The nanobody covered a mostly helical surface, edged by a few loop residues, on a PRD domain-containing protein from the Bacillus cereus group. All structures and effects described here came from computational prediction, and none was confirmed by experiment.

Target sequence: MIQEKLVVLRDSNTIDESVYGYAQATISLLKNNNIIKEDDEADGFITHLAMATERQRKGEAVDPMDSLVAEQIELDPNAKQAKQQWAEIAELSPISFHENELNFLYLHIITLLSNR

Starting nanobody: EVQLVESGGGLVEAGGSLRLSCVASGLTSPSDVRAWFRQVPGQEREFVSHIIWRVNITYYADSVKGRFTISRDNAKNAMYLQMNELKPDDTAVYYCAAARDIAYSLGSEEAYDFWGQGTQVTVSS

Residues were numbered sequentially along each chain, without an antibody numbering scheme. Every swap was made in the nanobody, and each mutant was built on and compared with the incumbent, the best design up to that point.

## S31L/V55I

S31 in CDR1 only grazed the target's G44, H108 and T111, while V55 in CDR2 rested on its I110 and T111. With S31L/V55I, the predicted call was much weaker binding. The mutant had no reliable bound arrangement, so neither larger side chain could be singled out.

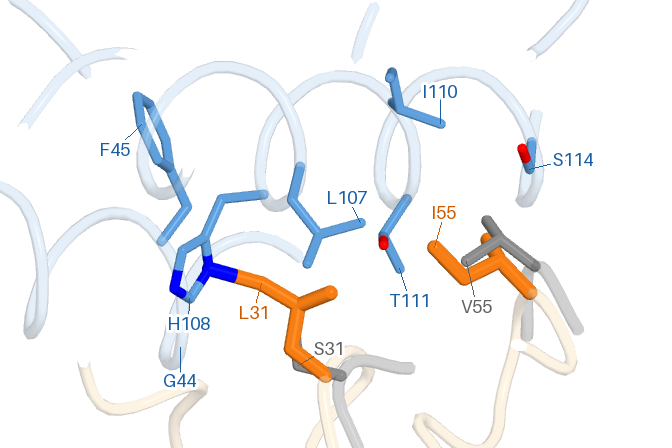
S31L and V55I near target G44, H108, I110 and T111, with old side chains gray, new ones orange and target residues blue. Each close-up shows one of several predicted models, with close polar atoms joined by dashes; the discussion ignores those that don't recur across predictions.

## S31T/Y59S/Y104F

Along with the lightly engaged S31, this mutant changed two tyrosines. Y59 in CDR2 hydrogen-bonded to target D66 and lay against V69. Y104 in CDR3 hydrogen-bonded to target H48, R55 and E101 and packed among H48, R55, V62 and F104. Introducing S31T/Y59S/Y104F gave far looser modelled binding and no dependable pose. Stripping both tyrosines of their hydrogen bonds was a plausible cause.

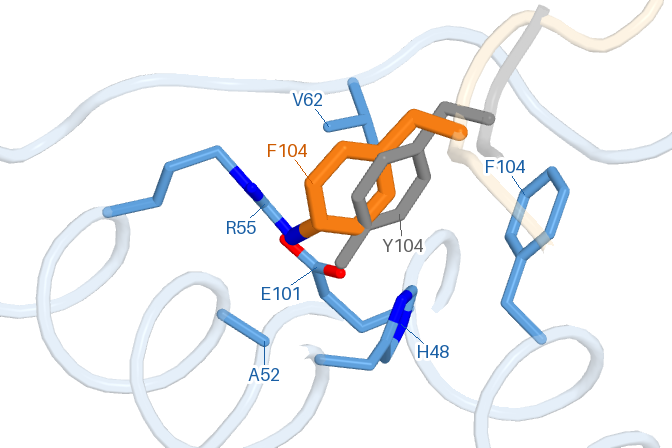
Y104F among target H48, R55, V62, E101 and F104.

## S105N

S105 in CDR3 had no lasting contact with the target. With S105N, predicted binding went up, and the mutant became the incumbent. The asparagine made no steady contact either, leaving the gain unexplained.

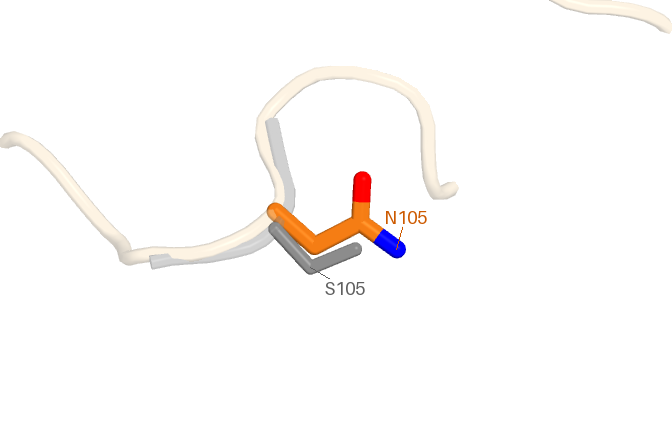
S105N, with no target residue near enough to draw.

## R54N/Y104L

R54 in CDR2 lay on target S114 and N115 and hydrogen-bonded to the latter, while Y104 held its three polar partners. Against the incumbent, R54N/Y104L was computed to bind better, and both swaps were kept. N54 preserved the bond to N115, whereas L104 merely packed on target H48 and F104. The shorter side chain at 54 may have outweighed the lost tyrosine bonds, but the two effects were not separated.

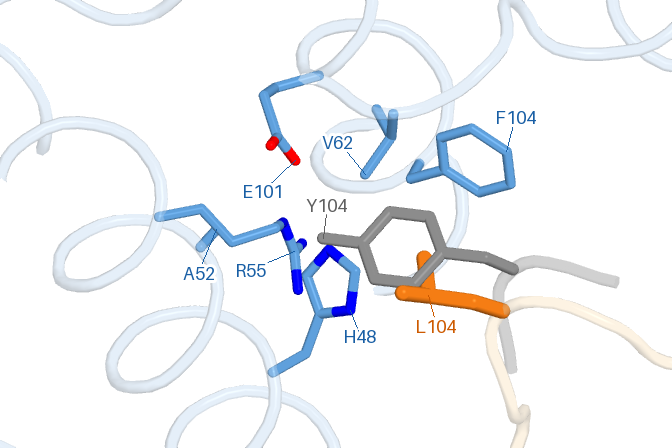
Y104L beside target H48, R55, E101 and F104.

## T58G

T58 in CDR2 hydrogen-bonded to target Q72 through its backbone. The predicted outlook for T58G was strongly negative, and no credible complex emerged. Glycine could in principle make the same bond, so the branched threonine had probably helped hold the backbone in position.

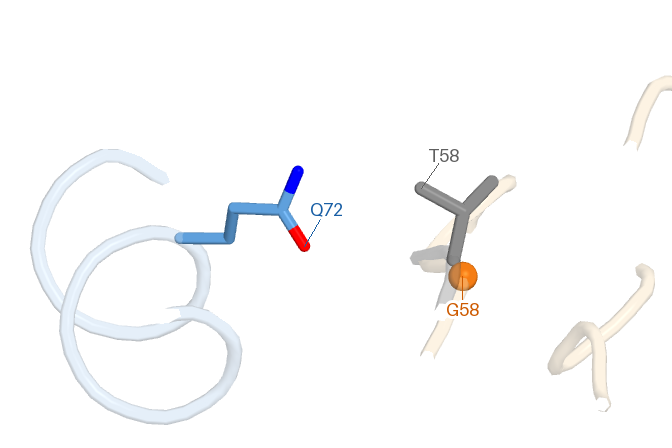
T58G next to target Q72.

## S31D/D101H/L104Y

S31 brushed target T111, D101 in CDR3 brushed G44 and H108, and L104 leaned on H48 and F104. Relative to the incumbent, predicted binding improved with S31D/D101H/L104Y, and all three swaps were carried forward.

D31 hydrogen-bonded to target H108 and packed on T111. H101 settled against target D43 and G44, removing a negative charge from beside an acidic residue. The restored Y104 recovered its three hydrogen bonds. Elsewhere, the nanobody's P30 reached target L112, V55 gained T111, and N54 traded its N115 bond for a backbone bond to S114. Any of the swaps could have contributed.

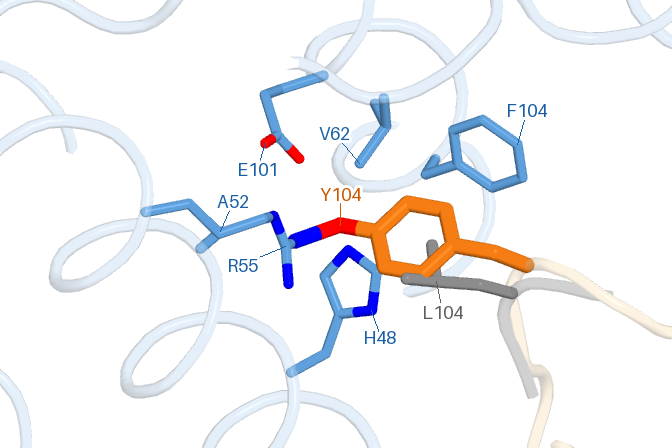
L104Y among target H48, R55, V62, E101 and F104.

## N54R/V55I/I57F

In CDR2, N54 made that bond to target S114, V55 touched I110 and T111, and I57 lay on Q72 and I73. The predicted verdict on N54R/V55I/I57F was much poorer binding. R54 regained target N115 and F57 spread to D76 and L107, but I55 lost T111 and P30 left L112. Three enlargements in one loop may have disturbed its fit despite the added contacts.

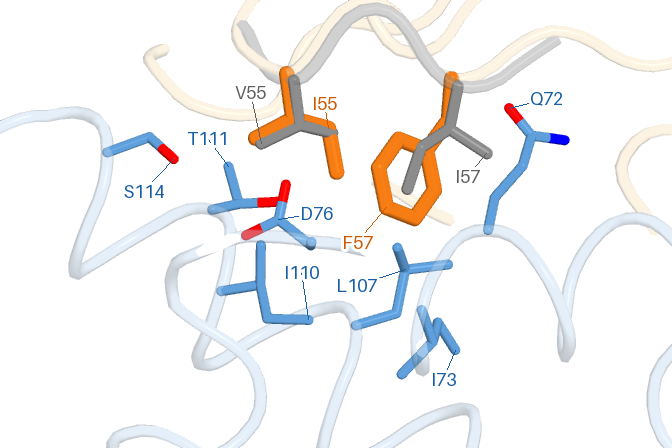
I57F and V55I along target Q72, I73, D76, L107, I110 and T111.

## D31L

D31 hydrogen-bonded to target H108 and rested on T111. Once D31L was introduced, modelled binding became far looser. The leucine found no steady partner, and neighbouring P30 lost target L112 and N115. New bonds from the nanobody's N54 and I102 did not compensate. This isolated swap suggested that position 31 needed a hydrogen-bonding group more than hydrophobic bulk.

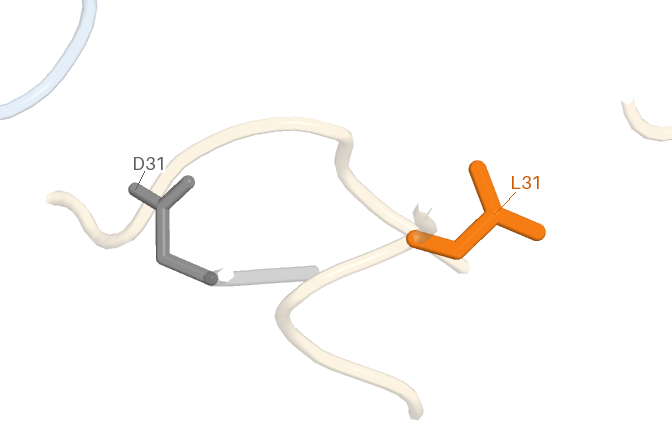
D31L with the old binder laid onto the new pose and no target residue near enough to draw.

## P30L/A103Q

P30 in CDR1 sat on target L112 and N115, and A103 in CDR3 grazed target F104. With P30L/A103Q, predicted binding stayed about level, and the incumbent stood. L30 packed on target E41 and N115, while Q103 remained peripheral. N54 lost its S114 bond and I57 its I73 contact, suggesting that these were dispensable or offset by the leucine's packing.

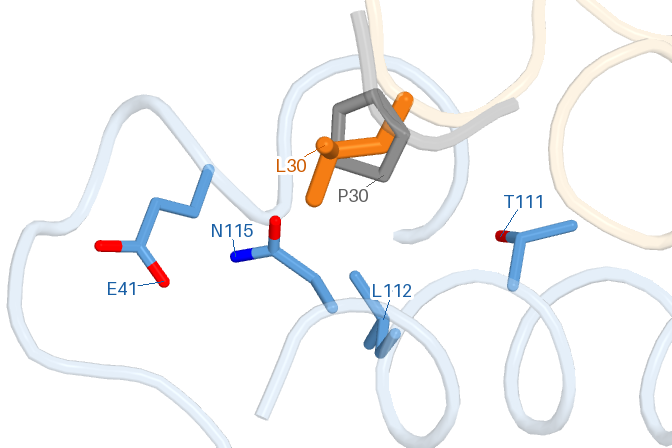
P30L near target E41, T111, L112 and N115.

## P30A/Y59W/I102V

P30 touched target L112 and N115, Y59 engaged D66 and V69, and I102 in CDR3 packed on L107 and H108. P30A/Y59W/I102V was computed to bind far worse than the incumbent and yielded no trustworthy pose. Trimming two packing residues while replacing a phenol with a bulkier indole left several possible causes.

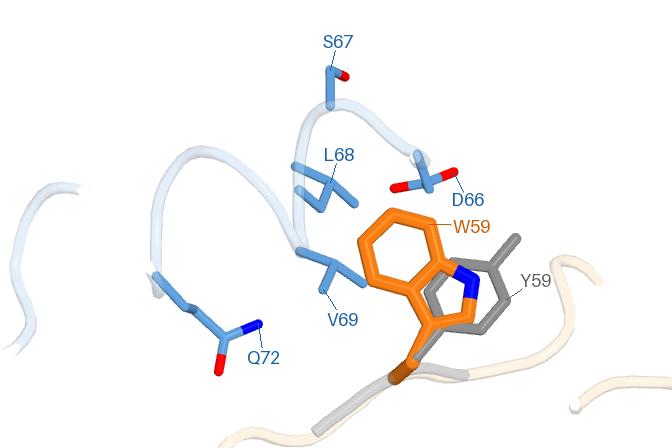
Y59W near target D66, V69 and Q72, with the mutant laid onto the earlier design's pose.

## P30K/I57V/Y104F

P30 lay on target L112 and N115, I57 spanned Q72 and I73, and Y104 bonded to H48, R55 and E101. The modelled binding outlook for P30K/I57V/Y104F was sharply unfavorable. K30 made a backbone bond to target N115, but V57 reached only Q72. The new phenylalanine kept most of the ring packing and none of the hydrogen bonds, and D31 lost target H108 as well. These polar losses probably added up.

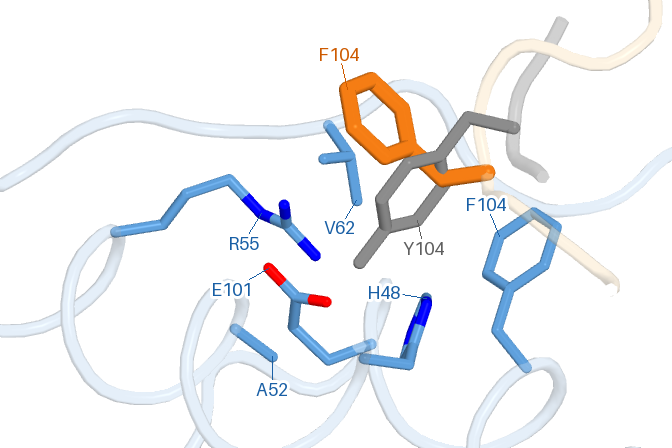
Y104F against target H48, R55, V62, E101 and F104.

## N54V

N54 was linked to target S114 by a backbone hydrogen bond. Compared with the incumbent, predicted binding deteriorated with N54V. The valine packed on target T111 and S114 without that bond, while V55 lost I110 and P30 lost L112. Branching close to the backbone may have shifted the loop.

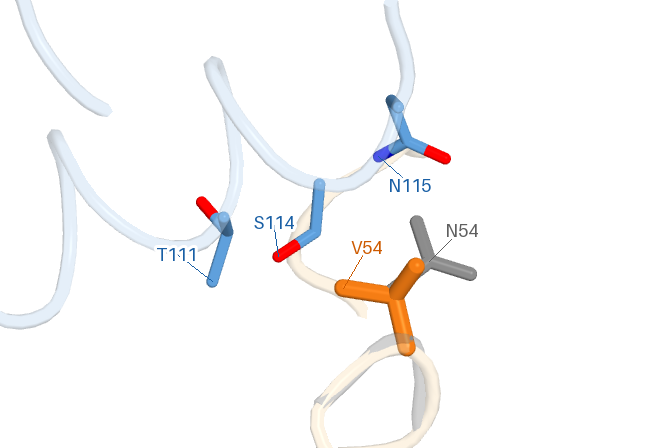
N54V beside target T111, S114 and N115.

## P30E

P30 rested against target L112 and N115. For P30E, the prediction was a steep drop in binding. E30 made a backbone bond to N115 but no packing contact, and N54 lost its S114 bond. Since the leucine mutant had tolerated the loss of proline and of that bond, the likelier trouble was lost packing or a negative charge near target E41.

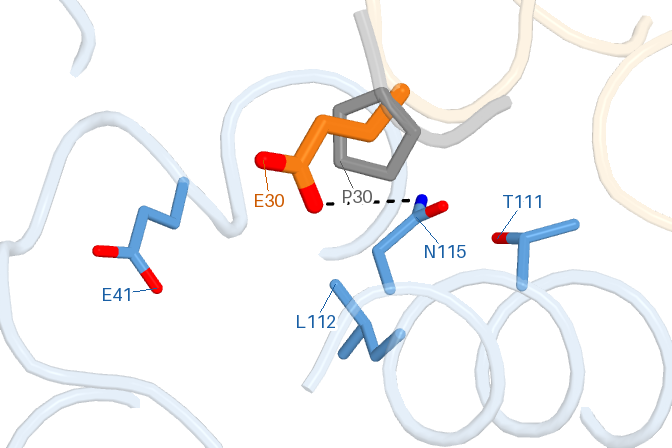
P30E near target E41, T111, L112 and N115.

## P30K/Y59D/Y104D

P30 packed on target L112 and N115, Y59 bonded to D66, and Y104 bridged H48, R55 and E101. Introducing P30K/Y59D/Y104D loosened computed binding greatly. K30 again bonded to N115, but D59 put like charge beside target D66, D104 kept only the H48 bond, and D31 lost H108 and T111. Repulsion and the missing rings probably outweighed gains such as a salt bridge from the nanobody's K65 to D66.

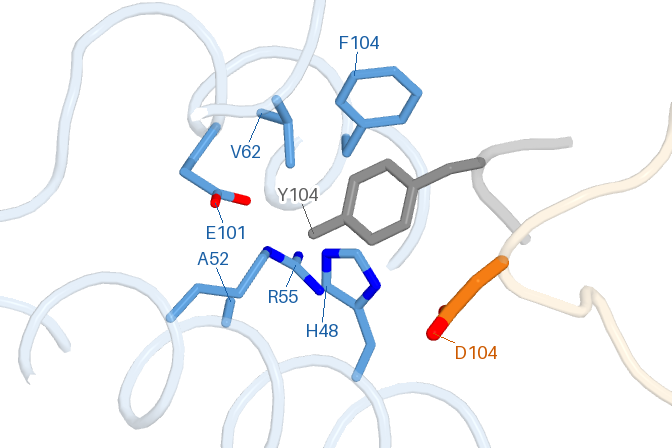
Y104D among target H48, R55, V62, E101 and F104.

## T58S/Y104S

T58 held target Q72 through its backbone, and Y104 lay among H48, R55, V62 and F104. With T58S/Y104S, predicted binding fell a long way, leaving no convincing pose. Both serines kept a hydroxyl, but presumably lacked threonine's stiffening branch and tyrosine's reach.

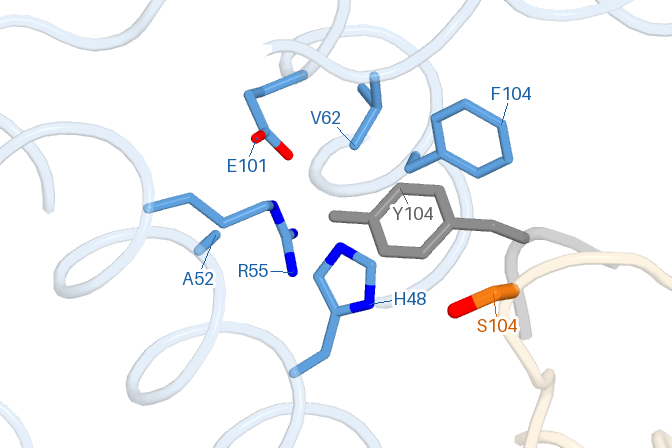
Y104S near target H48, R55, E101 and F104, with the mutant laid onto the earlier design's pose.

## D31E/A103S/G107S

D31 engaged target H108 and T111. In CDR3, A103 skimmed target F104 and G107 had no steady contact. Set against the incumbent, D31E/A103S/G107S was predicted to bind better and replaced it. E31 kept the H108 bond, added one to the backbone of target F45, and packed on G44 and H108. Glutamate's extra methylene was the likeliest explanation, though the serines, neither in steady contact, might have acted through loop shape.

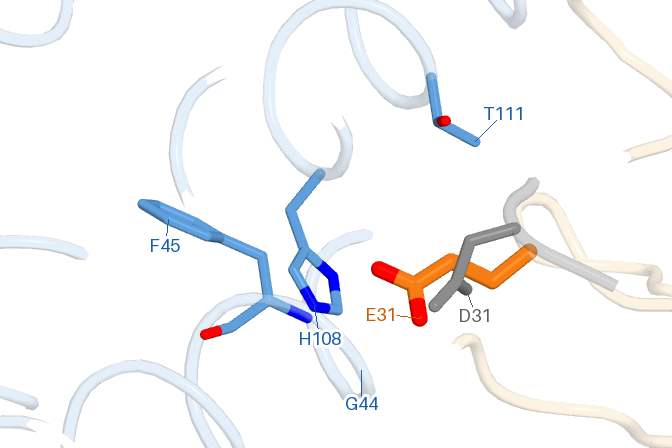
D31E among target G44, F45, H108 and T111.

## E31D/I102L/S103D

E31 bonded to target F45 and H108, I102 packed on L107 and H108, and S103 had no steady partner. Relative to the incumbent, modelled binding worsened greatly with E31D/I102L/S103D. D31 made only glancing contacts, L102 kept the isoleucine's partners, and D103 found none. Shortening position 31 probably hurt, but aspartate had bonded to H108 earlier, so the other swaps may have shared the responsibility.

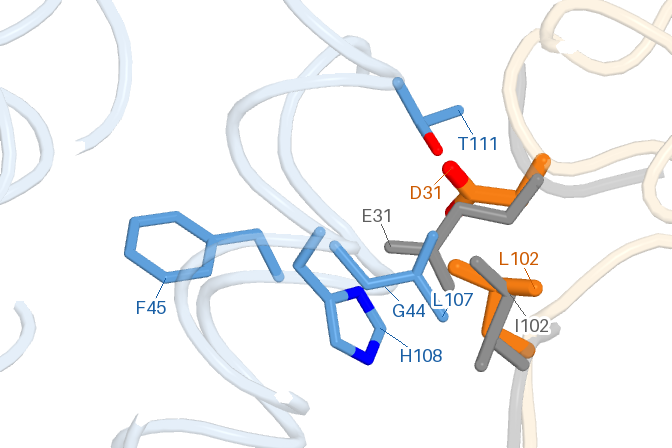
E31D and I102L near target G44, F45, L107, H108 and T111.

## What the predictions favored

The best design overall was the D31E/A103S/G107S mutant, which differed from the start by S31E/R54N/D101H/A103S/S105N/G107S. It had a confidently modelled interface and far better predicted binding than the starting nanobody.

Final nanobody: EVQLVESGGGLVEAGGSLRLSCVASGLTSPEDVRAWFRQVPGQEREFVSHIIWNVNITYYADSVKGRFTISRDNAKNAMYLQMNELKPDDTAVYYCAAARHISYNLSSEEAYDFWGQGTQVTVSS

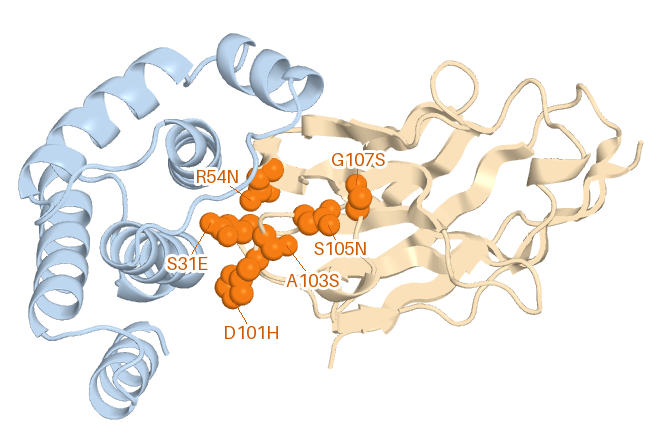
The final complex, with the target pale blue, the binder pale orange and side chains changed from the start as orange spheres.

The predictions favored polar anchors around a hydrophobic patch. At binder position 31, glutamate reached both target H108 and the F45 backbone. Tyrosine at 104 combined ring packing with bonds to target H48, R55 and E101, although one improved mutant managed with leucine. Tyrosine at 59 served target D66 and V69, and threonine at 58 supported the backbone bond to Q72.

Between these anchors, the binder's aliphatic I52, V55, I57 and I102 covered target L107, I110, I73 and H108. Asparagine suited position 54, proline at 30 packed on target N115, and histidine at 101 lay beside target D43, though that swap was never isolated.

The clearest things to avoid, each predicted to weaken binding on its own, were leucine at 31, glutamate at 30, glycine at 58 and valine at 54. Combined mutants also argued, less directly, against an acid facing target D66, small residues at 104 and added bulk across CDR2.